The target is a cyclophilin-like domain-containing protein, or possibly one domain of it: MTINVYSNGNTIVFKLNESNASKELYAQLPLSIETENFGNNEKIFYPPIKLSIKNTPVANAKAGTLAYYAPWGDVVMFYKDFGSVRGLYELGSVVSGSENIKNIFGKIEIKKGKL

The starting binder is a 123-residue nanobody: EVQLVESGGGLVQPGGSLRLSCAASGFTFSEAWMSWVRQAPGKGLEWVATIDSDSDYIDYVDSVQGRFTISRDNAKKSLYLQMNSLRAEDTAVYYCARTRSRYYSNPELIDKRGQGTLVTVSS

Predicted starting complex, target first:
Amino acid sequence: MTINVYSNGNTIVFKLNESNASKELYAQLPLSIETENFGNNEKIFYPPIKLSIKNTPVANAKAGTLAYYAPWGDVVMFYKDFGSVRGLYELGSVVSGSENIKNIFGKIEIKKGKL
Amino acid sequence: EVQLVESGGGLVQPGGSLRLSCAASGFTFSEAWMSWVRQAPGKGLEWVATIDSDSDYIDYVDSVQGRFTISRDNAKKSLYLQMNSLRAEDTAVYYCARTRSRYYSNPELIDKRGQGTLVTVSS
Repeated sequence: MTINVYSNGNTIVFKLNESNASKELYAQLPLSIETENFGNNEKIFYPPIKLSIKNTPVANAKAGTLAYYAPWGDVVMFYKDFGSVRGLYELGSVVSGSENIKNIFGKIEIKKGKL
Repeated sequence: EVQLVESGGGLVQPGGSLRLSCAASGFTFSEAWMSWVRQAPGKGLEWVATIDSDSDYIDYVDSVQGRFTISRDNAKKSLYLQMNSLRAEDTAVYYCARTRSRYYSNPELIDKRGQGTLVTVSS
């Protein structure tokens, strides 16, 4: 499973893992949704339906990691290394366009990628 | 001004119980995420437990899970920690903290506002 994130003319592609949280995110696509900054390393958005973390691995986040922070209910696109913390689960990682994650702003479009 | 005043610490034998209290003022307590953190002698801060504003989300460090219970009373602006089955490794100064809900278990990101209350678990 892959997802395409479209932001201001740029396309970023993430490969999703086989976790329950990743499948639930995929099932909600397509999305048109606002992004927010957190700290100096995260671009985040809130899927309309919170993800179940059943069978979902704890993240060890690096630049390009796609994660889910369960306590807030947001999906996280990391553009700098971070590591692990309670409540942070891994959804996947970037396969294309990693250099554009830090430039995400405003409303983005998220669509299912081709297999 | 934000004030957090902890109480209820003391000397207790292994297997004993204590109840810690924290009186909060100077902020909207009912909207805040709150935590207990502790510092054992000669060691850094360790996150112990967190509770959200409505008591719907609660989390504990693995070493206290099933023995400690965090709770709050928003009408009294008070935070509590019921500590049961105490062990020597629970000996520490316990601090009440207003926490950020993001990465609440990182002790470097948790504000320490009170002077703390000492819990000593010794035979």

The site combines aromatic and charged residues. The binder's CDR3 loop meets the target's Phe38, Tyr69, Trp72 and Phe82, along with acidic Glu42 and Asp74, while CDR2 reaches the target's Pro71 and Arg86. Residues are numbered sequentially along each chain, not by an antibody scheme.

All structures and binding effects here are computed, not measured. Each variant is compared with the reference, the best design up to that point.

## Variant 1: positions 52 and 103

What happens on swapping the binder's aspartate 52 to asparagine in CDR2 and tyrosine 103 to aspartate in CDR3? The pair is predicted to be damaging, so the start remains the reference.

Asp52 has no stable contact, but Tyr103 lies against the target's Phe38, Tyr69, Phe82 and Val85 and hydrogen bonds to Glu42. Losing that ring is a plausible cause, although the variant cannot be placed reliably and neither swap is isolated.

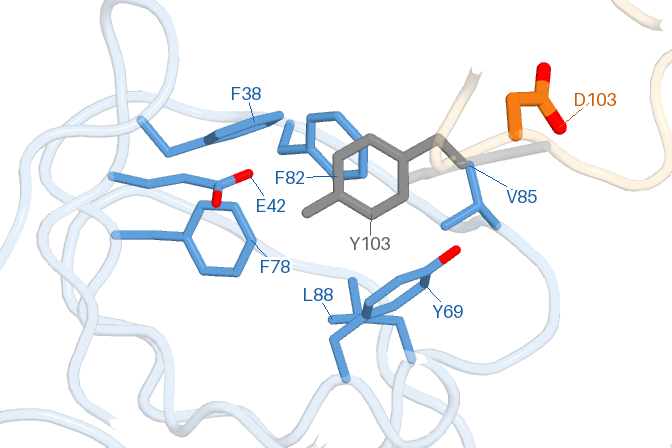
Tyrosine 103 to aspartate, with the old side chain gray, the new one orange, and target residues including Glu42, Tyr69 and Phe82 blue. Throughout, dashed lines are the polar contacts of just the one model drawn; a bond that most other predictions lack is treated as absent in the text.

## Variant 2: positions 52 and 100

What if aspartate 52 to asparagine comes with arginine 100 to lysine in CDR3? This combination is computed to be favorable, and both swaps enter the reference.

Arg100 only grazes the target's Phe38, and neither Asn52 nor Lys100 makes a lasting contact. The contacts do not explain the gain.

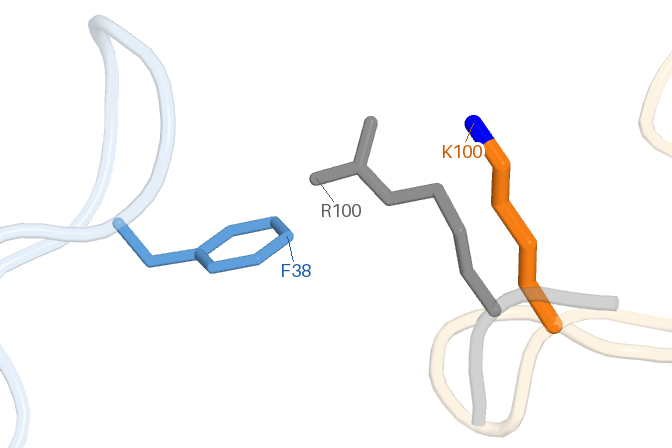
Arginine 100 to lysine, beside the target's Phe38.

## Variant 3: position 103

How does tyrosine 103 to valine fare? It is predicted to diminish binding sharply and is dropped.

In this reference, Tyr103 hydrogen bonds to the target's Glu42 and rests on Tyr69, Phe82 and Val85. The valine variant has no dependable modelled complex. Valine is hydrophobic, but probably lacks the reach and hydroxyl that this arrangement of the loop uses.

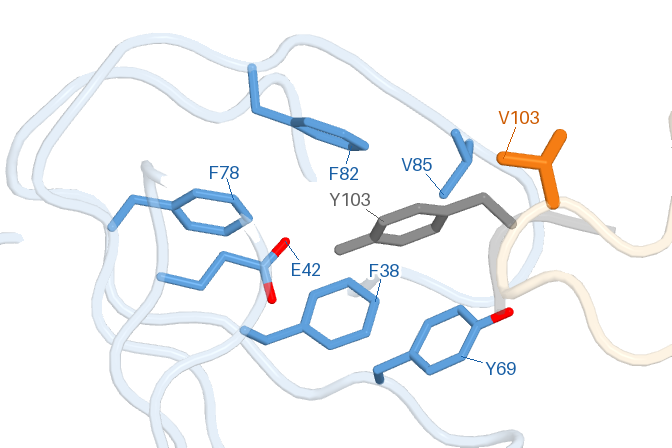
Tyrosine 103 to valine, with target residues including Glu42, Tyr69, Phe82 and Val85.

## Variant 4: position 33

What does swapping tryptophan 33 to glutamate do in CDR1? It is predicted to boost binding and becomes part of the reference.

Trp33 presses against the target's Pro71, whereas Glu33 only brushes Pro71 and Trp72. Elsewhere, the binder's Asn52 gains a hydrogen bond to the Pro71 backbone, and its Asp54 and Asp56 gain salt bridges to the target's Lys50. In CDR3, Ser101 loses its hydrogen bonds to the target's Tyr69 and Trp72, and Tyr103 loses its bond to Glu42. Removing the bulky ring may let the binder settle with more of its grip in CDR2.

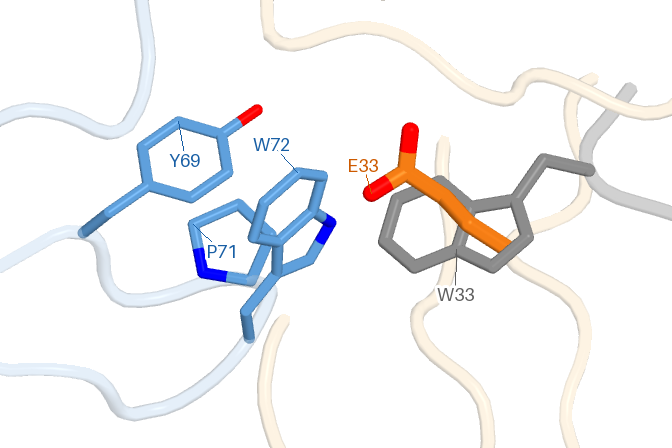
Tryptophan 33 to glutamate, near the target's Tyr69, Pro71 and Trp72.

## Variant 5: position 102

How does CDR3 respond to swapping arginine 102 to tyrosine? The variant is far inferior by the score, and the reference stands.

Arg102 lies along the target's Phe38, Tyr69 and Trp72 and forms salt bridges with Glu42 and Asp74. With tyrosine, no convincing placement emerges, plausibly because a neutral ring cannot balance those acids.

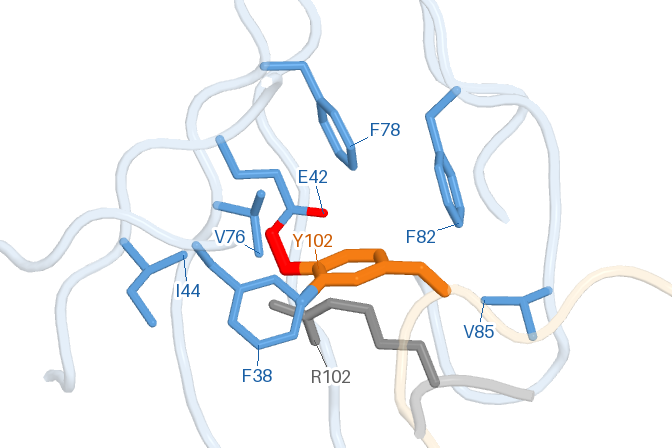
Arginine 102 to tyrosine, with target residues including Phe38, Glu42 and Phe82.

## Variant 6: position 103

What does tyrosine 103 to aspartate do alone, in the current reference? Here it is predicted to be advantageous, and it is carried forward.

By now Tyr103 only leans on the target's Phe82 and Val85, and Asp103 keeps the Val85 contact. The earlier replacements removed a tyrosine that still bonded to the target's Glu42, so the ring may have become dispensable once Glu33 arrived. Why aspartate is actually preferred is not evident from the contacts.

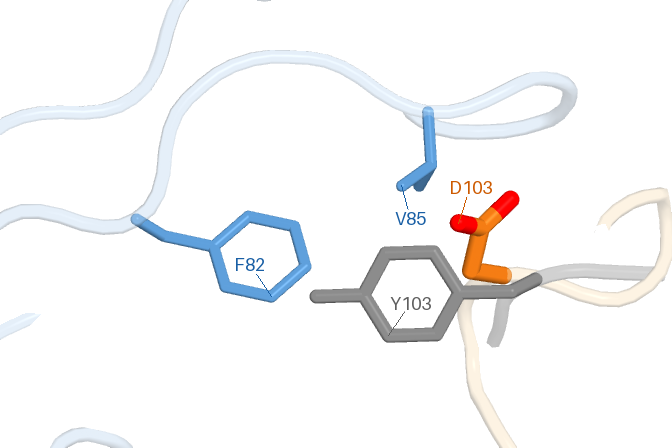
Tyrosine 103 to aspartate, beside the target's Phe82 and Val85.

## Variant 7: position 102

What about arginine 102 to lysine? The swap is predicted to be tolerated, with essentially no change, so the reference keeps arginine.

Lysine preserves the salt bridges to the target's Glu42 and Asp74 and the packing against Phe38, Tyr69 and Trp72, though it no longer reaches Phe82. This suggests that a positive charge on a long side chain matters more than its exact shape.

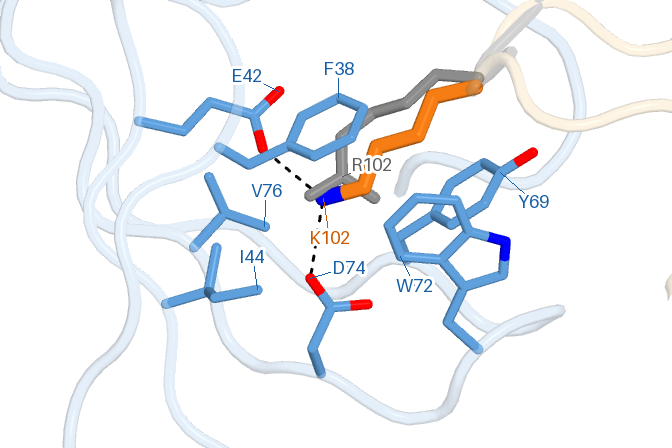
Arginine 102 to lysine, with target residues including Glu42, Trp72 and Asp74.

## Variant 8: position 57

In CDR2, what follows from swapping tyrosine 57 to asparagine? The result is computed to be strongly unfavorable and is set aside.

Tyr57 covers the target's Ala70, Pro71 and Gly87 and hydrogen bonds to the Gly87 backbone. Asparagine retains only Pro71, and the binder's Asp56 also stops packing against the target's Lys50. The smaller side chain seems unable to span the patch.

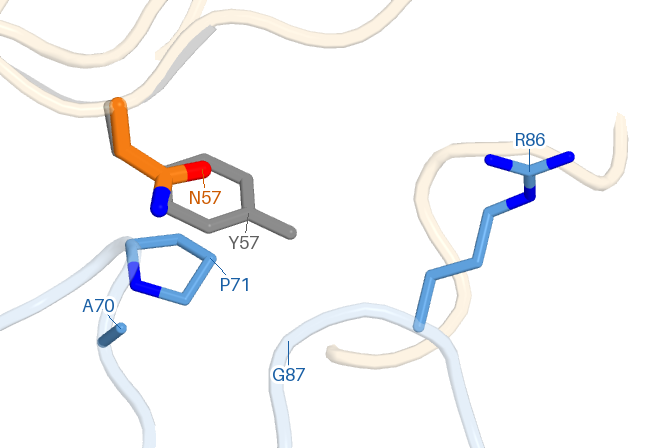
Tyrosine 57 to asparagine, by the target's Ala70, Pro71, Arg86 and Gly87.

## Variant 9: positions 104 and 105

How do tyrosine 104 to aspartate and serine 105 to tyrosine work together in CDR3? They are predicted to be severely damaging, and neither is kept.

Tyr104 sits against the target's Pro71 and Arg86, while Ser105 just skims Arg86. The variant's position on the target is uncertain. Lost packing at 104, crowding at 105 or both could be responsible.

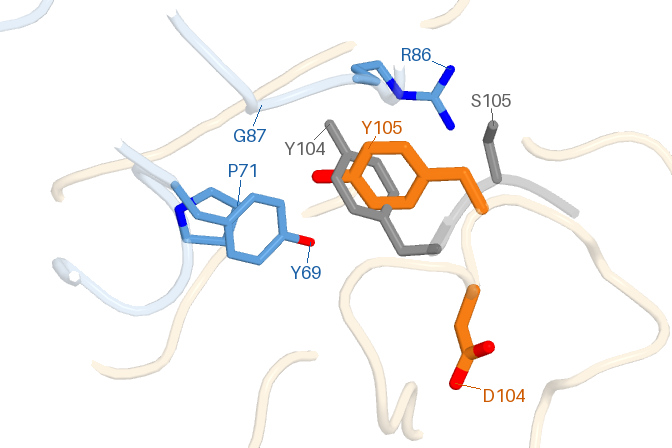
Tyrosine 104 to aspartate and serine 105 to tyrosine, near the target's Tyr69, Pro71, Arg86 and Gly87.

## Variant 10: position 59

What is the effect of aspartate 59 to glutamine in CDR2? Predicted binding falls steeply, so Asp59 stays.

Aspartate forms a salt bridge with the target's Arg86, while neutral glutamine finds no steady partner. The missing charge pair is the likely cost.

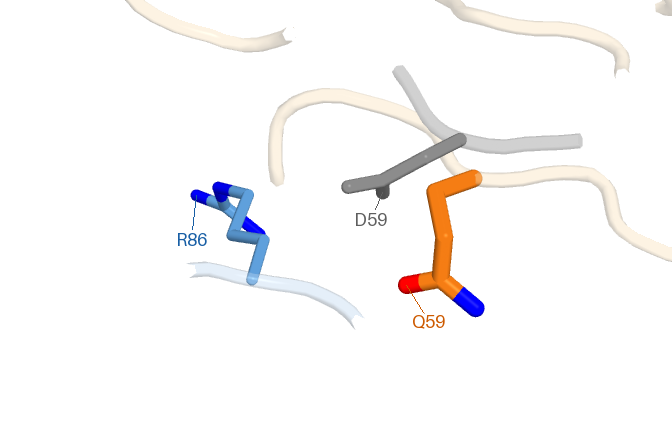
Aspartate 59 to glutamine, beside the target's Arg86.

## Variant 11: position 102

With Asp103 now in the binder, how does arginine 102 to tyrosine fare? It is again computed to be highly unfavorable, and arginine remains.

This time the tyrosine can be placed. It nestles among the target's Phe38, Tyr69, Trp72 and Phe82 and hydrogen bonds to Asp74. But the salt bridges at this position are gone, as is the packing of the binder's Asp56 on the target's Lys50. Aromatic contact apparently cannot replace the charge.

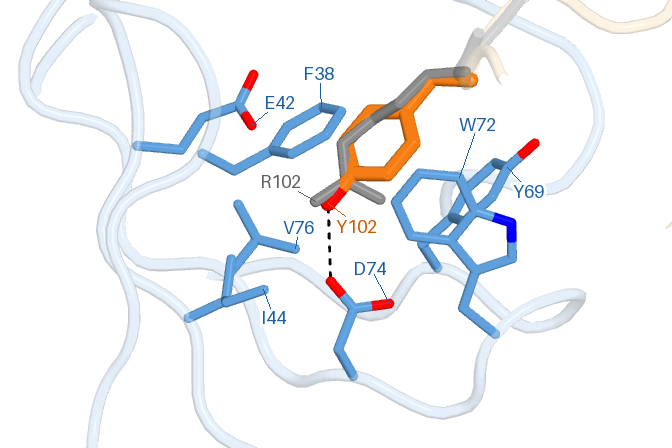
Arginine 102 to tyrosine, with target residues including Phe38, Glu42, Trp72 and Asp74.

## Variant 12: positions 59 and 105

What comes of pairing aspartate 59 to glutamate with serine 105 to asparagine? By the score, the variant is far inferior, leaving the reference unchanged.

Glu59 keeps the salt bridge to the target's Arg86, and both new side chains pack against that arginine, so the contacts offer no clear explanation. Larger residues may fit awkwardly here, but neither swap can be singled out.

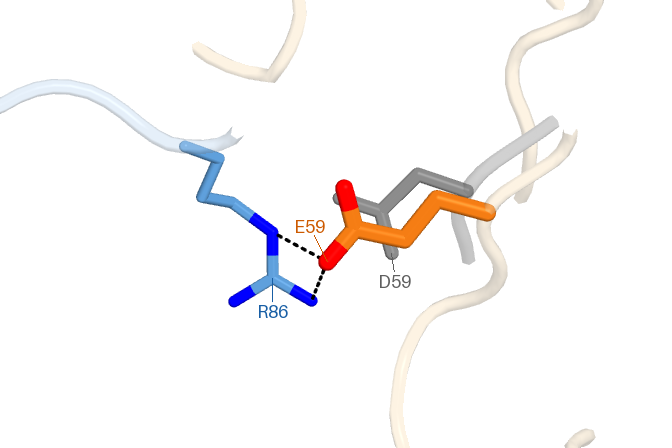
Aspartate 59 to glutamate, beside the target's Arg86.

## Variant 13: position 57

Where does tyrosine 57 to serine leave the design? It is predicted to diminish binding greatly and is not adopted.

Serine touches the target's Pro71 but loses Ala70 and Gly87, including the backbone hydrogen bond. Its hydroxyl probably falls short without a ring to carry it outward.

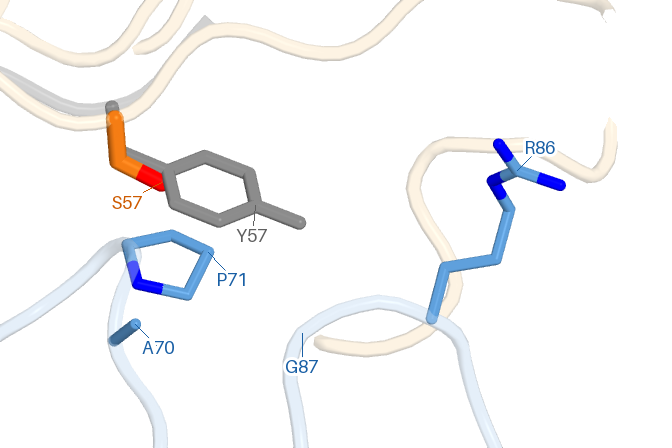
Tyrosine 57 to serine, by the target's Ala70, Pro71, Arg86 and Gly87.

## Variant 14: position 56

How does aspartate 56 to methionine play out in CDR2? The swap is computed to be unfavorable, and the reference holds.

Asp56 lies against the target's Lys50 and forms a salt bridge with it. Methionine makes no persistent contact, presumably because an uncharged side chain has little to offer the lysine.

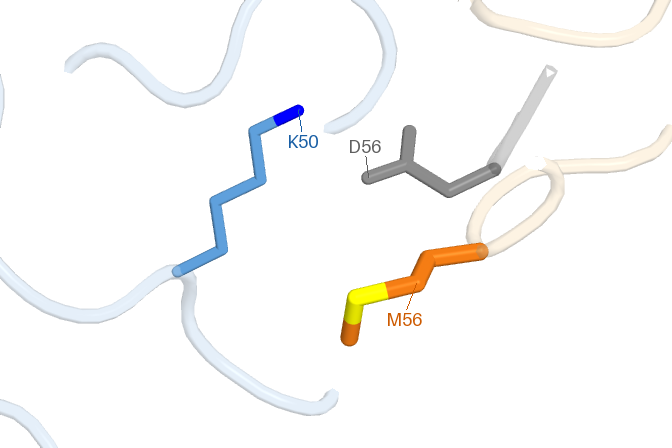
Aspartate 56 to methionine, near the target's Lys50.

## Variant 15: position 99

What does threonine 99 to serine do in CDR3? It is predicted to be about neutral, and the reference retains threonine.

Neither residue holds a contact with the target, which fits the small effect of removing a methyl group.

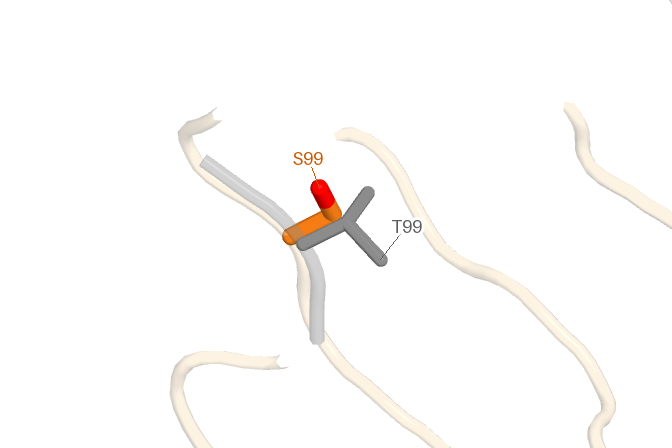
Threonine 99 to serine, with no target residue close enough to draw.

## Variant 16: positions 54 and 57

What if CDR2 takes both aspartate 54 to glutamate and tyrosine 57 to leucine? The pair is predicted to be very damaging and is discarded.

In the reference, Asp54 pairs with the target's Lys50, and Tyr57 bonds to the target's Gly87 backbone. The variant yields no trustworthy complex. Leucine cannot make tyrosine's hydrogen bond, which fits the other losses at 57, but the longer acid at 54 may contribute too.

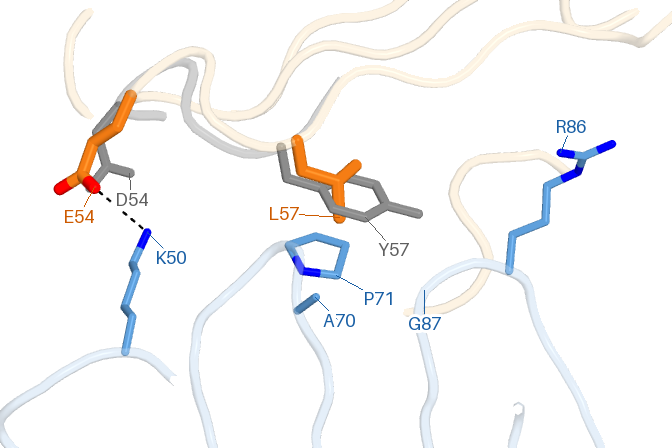
Aspartate 54 to glutamate and tyrosine 57 to leucine, with target residues including Lys50, Pro71 and Gly87.

## Variant 17: position 101

How does serine 101 to isoleucine in CDR3 compare? It is inferior by the score, so serine stays.

Both residues make only glancing contact with the target's Tyr69 and Trp72, leaving the loss unexplained. A branched side chain might disturb the loop beside the binder's Arg102.

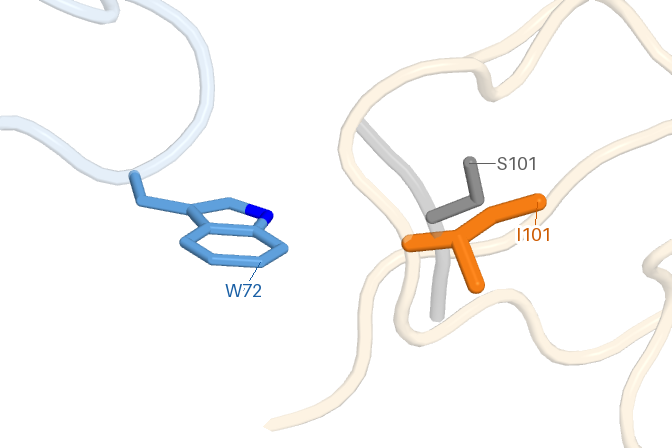
Serine 101 to isoleucine, near the target's Trp72.

## What the target wants

The best design of the series is far superior to the start by the score, with a confidently predicted interface: EVQLVESGGGLVQPGGSLRLSCAASGFTFSEAEMSWVRQAPGKGLEWVATINSDSDYIDYVDSVQGRFTISRDNAKKSLYLQMNSLRAEDTAVYYCARTKSRDYSNPELIDKRGQGTLVTVSS

It carries tryptophan 33 to glutamate, aspartate 52 to asparagine, arginine 100 to lysine and tyrosine 103 to aspartate.

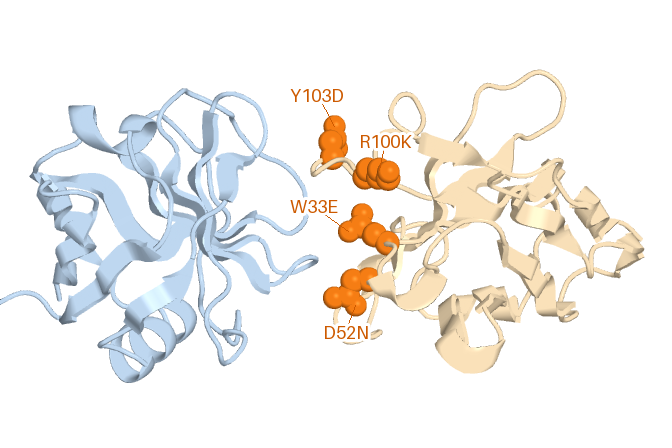
The whole final complex, with the target pale blue, the binder pale orange and side chains that differ from the start as orange spheres.

The predictions favor a long, positive side chain at binder position 102, either arginine or lysine, lying among the target's aromatic rings and pairing with Glu42 and Asp74. They favor tyrosine at 57, spanning the target's Ala70, Pro71 and Gly87. Aspartates suit the target's basic residues, with 59 facing Arg86, and 54 and 56 facing Lys50.

Around these anchors, the binder's Glu33 hydrogen bonds to the target's Trp72, and its Asn52 to the Pro71 backbone. Its Tyr104 and framework Trp47 both rest against the target's Arg86. Position 103 depends on context: tyrosine is favored while it bonds to the target's Glu42, and aspartate once Glu33 is in place.

The predictions argue against neutralizing 56, 59 or 102, shrinking 57, or putting isoleucine at 101. Larger residues at 105 and the loss of the ring at 104 also call for caution, though those swaps appear only in pairs.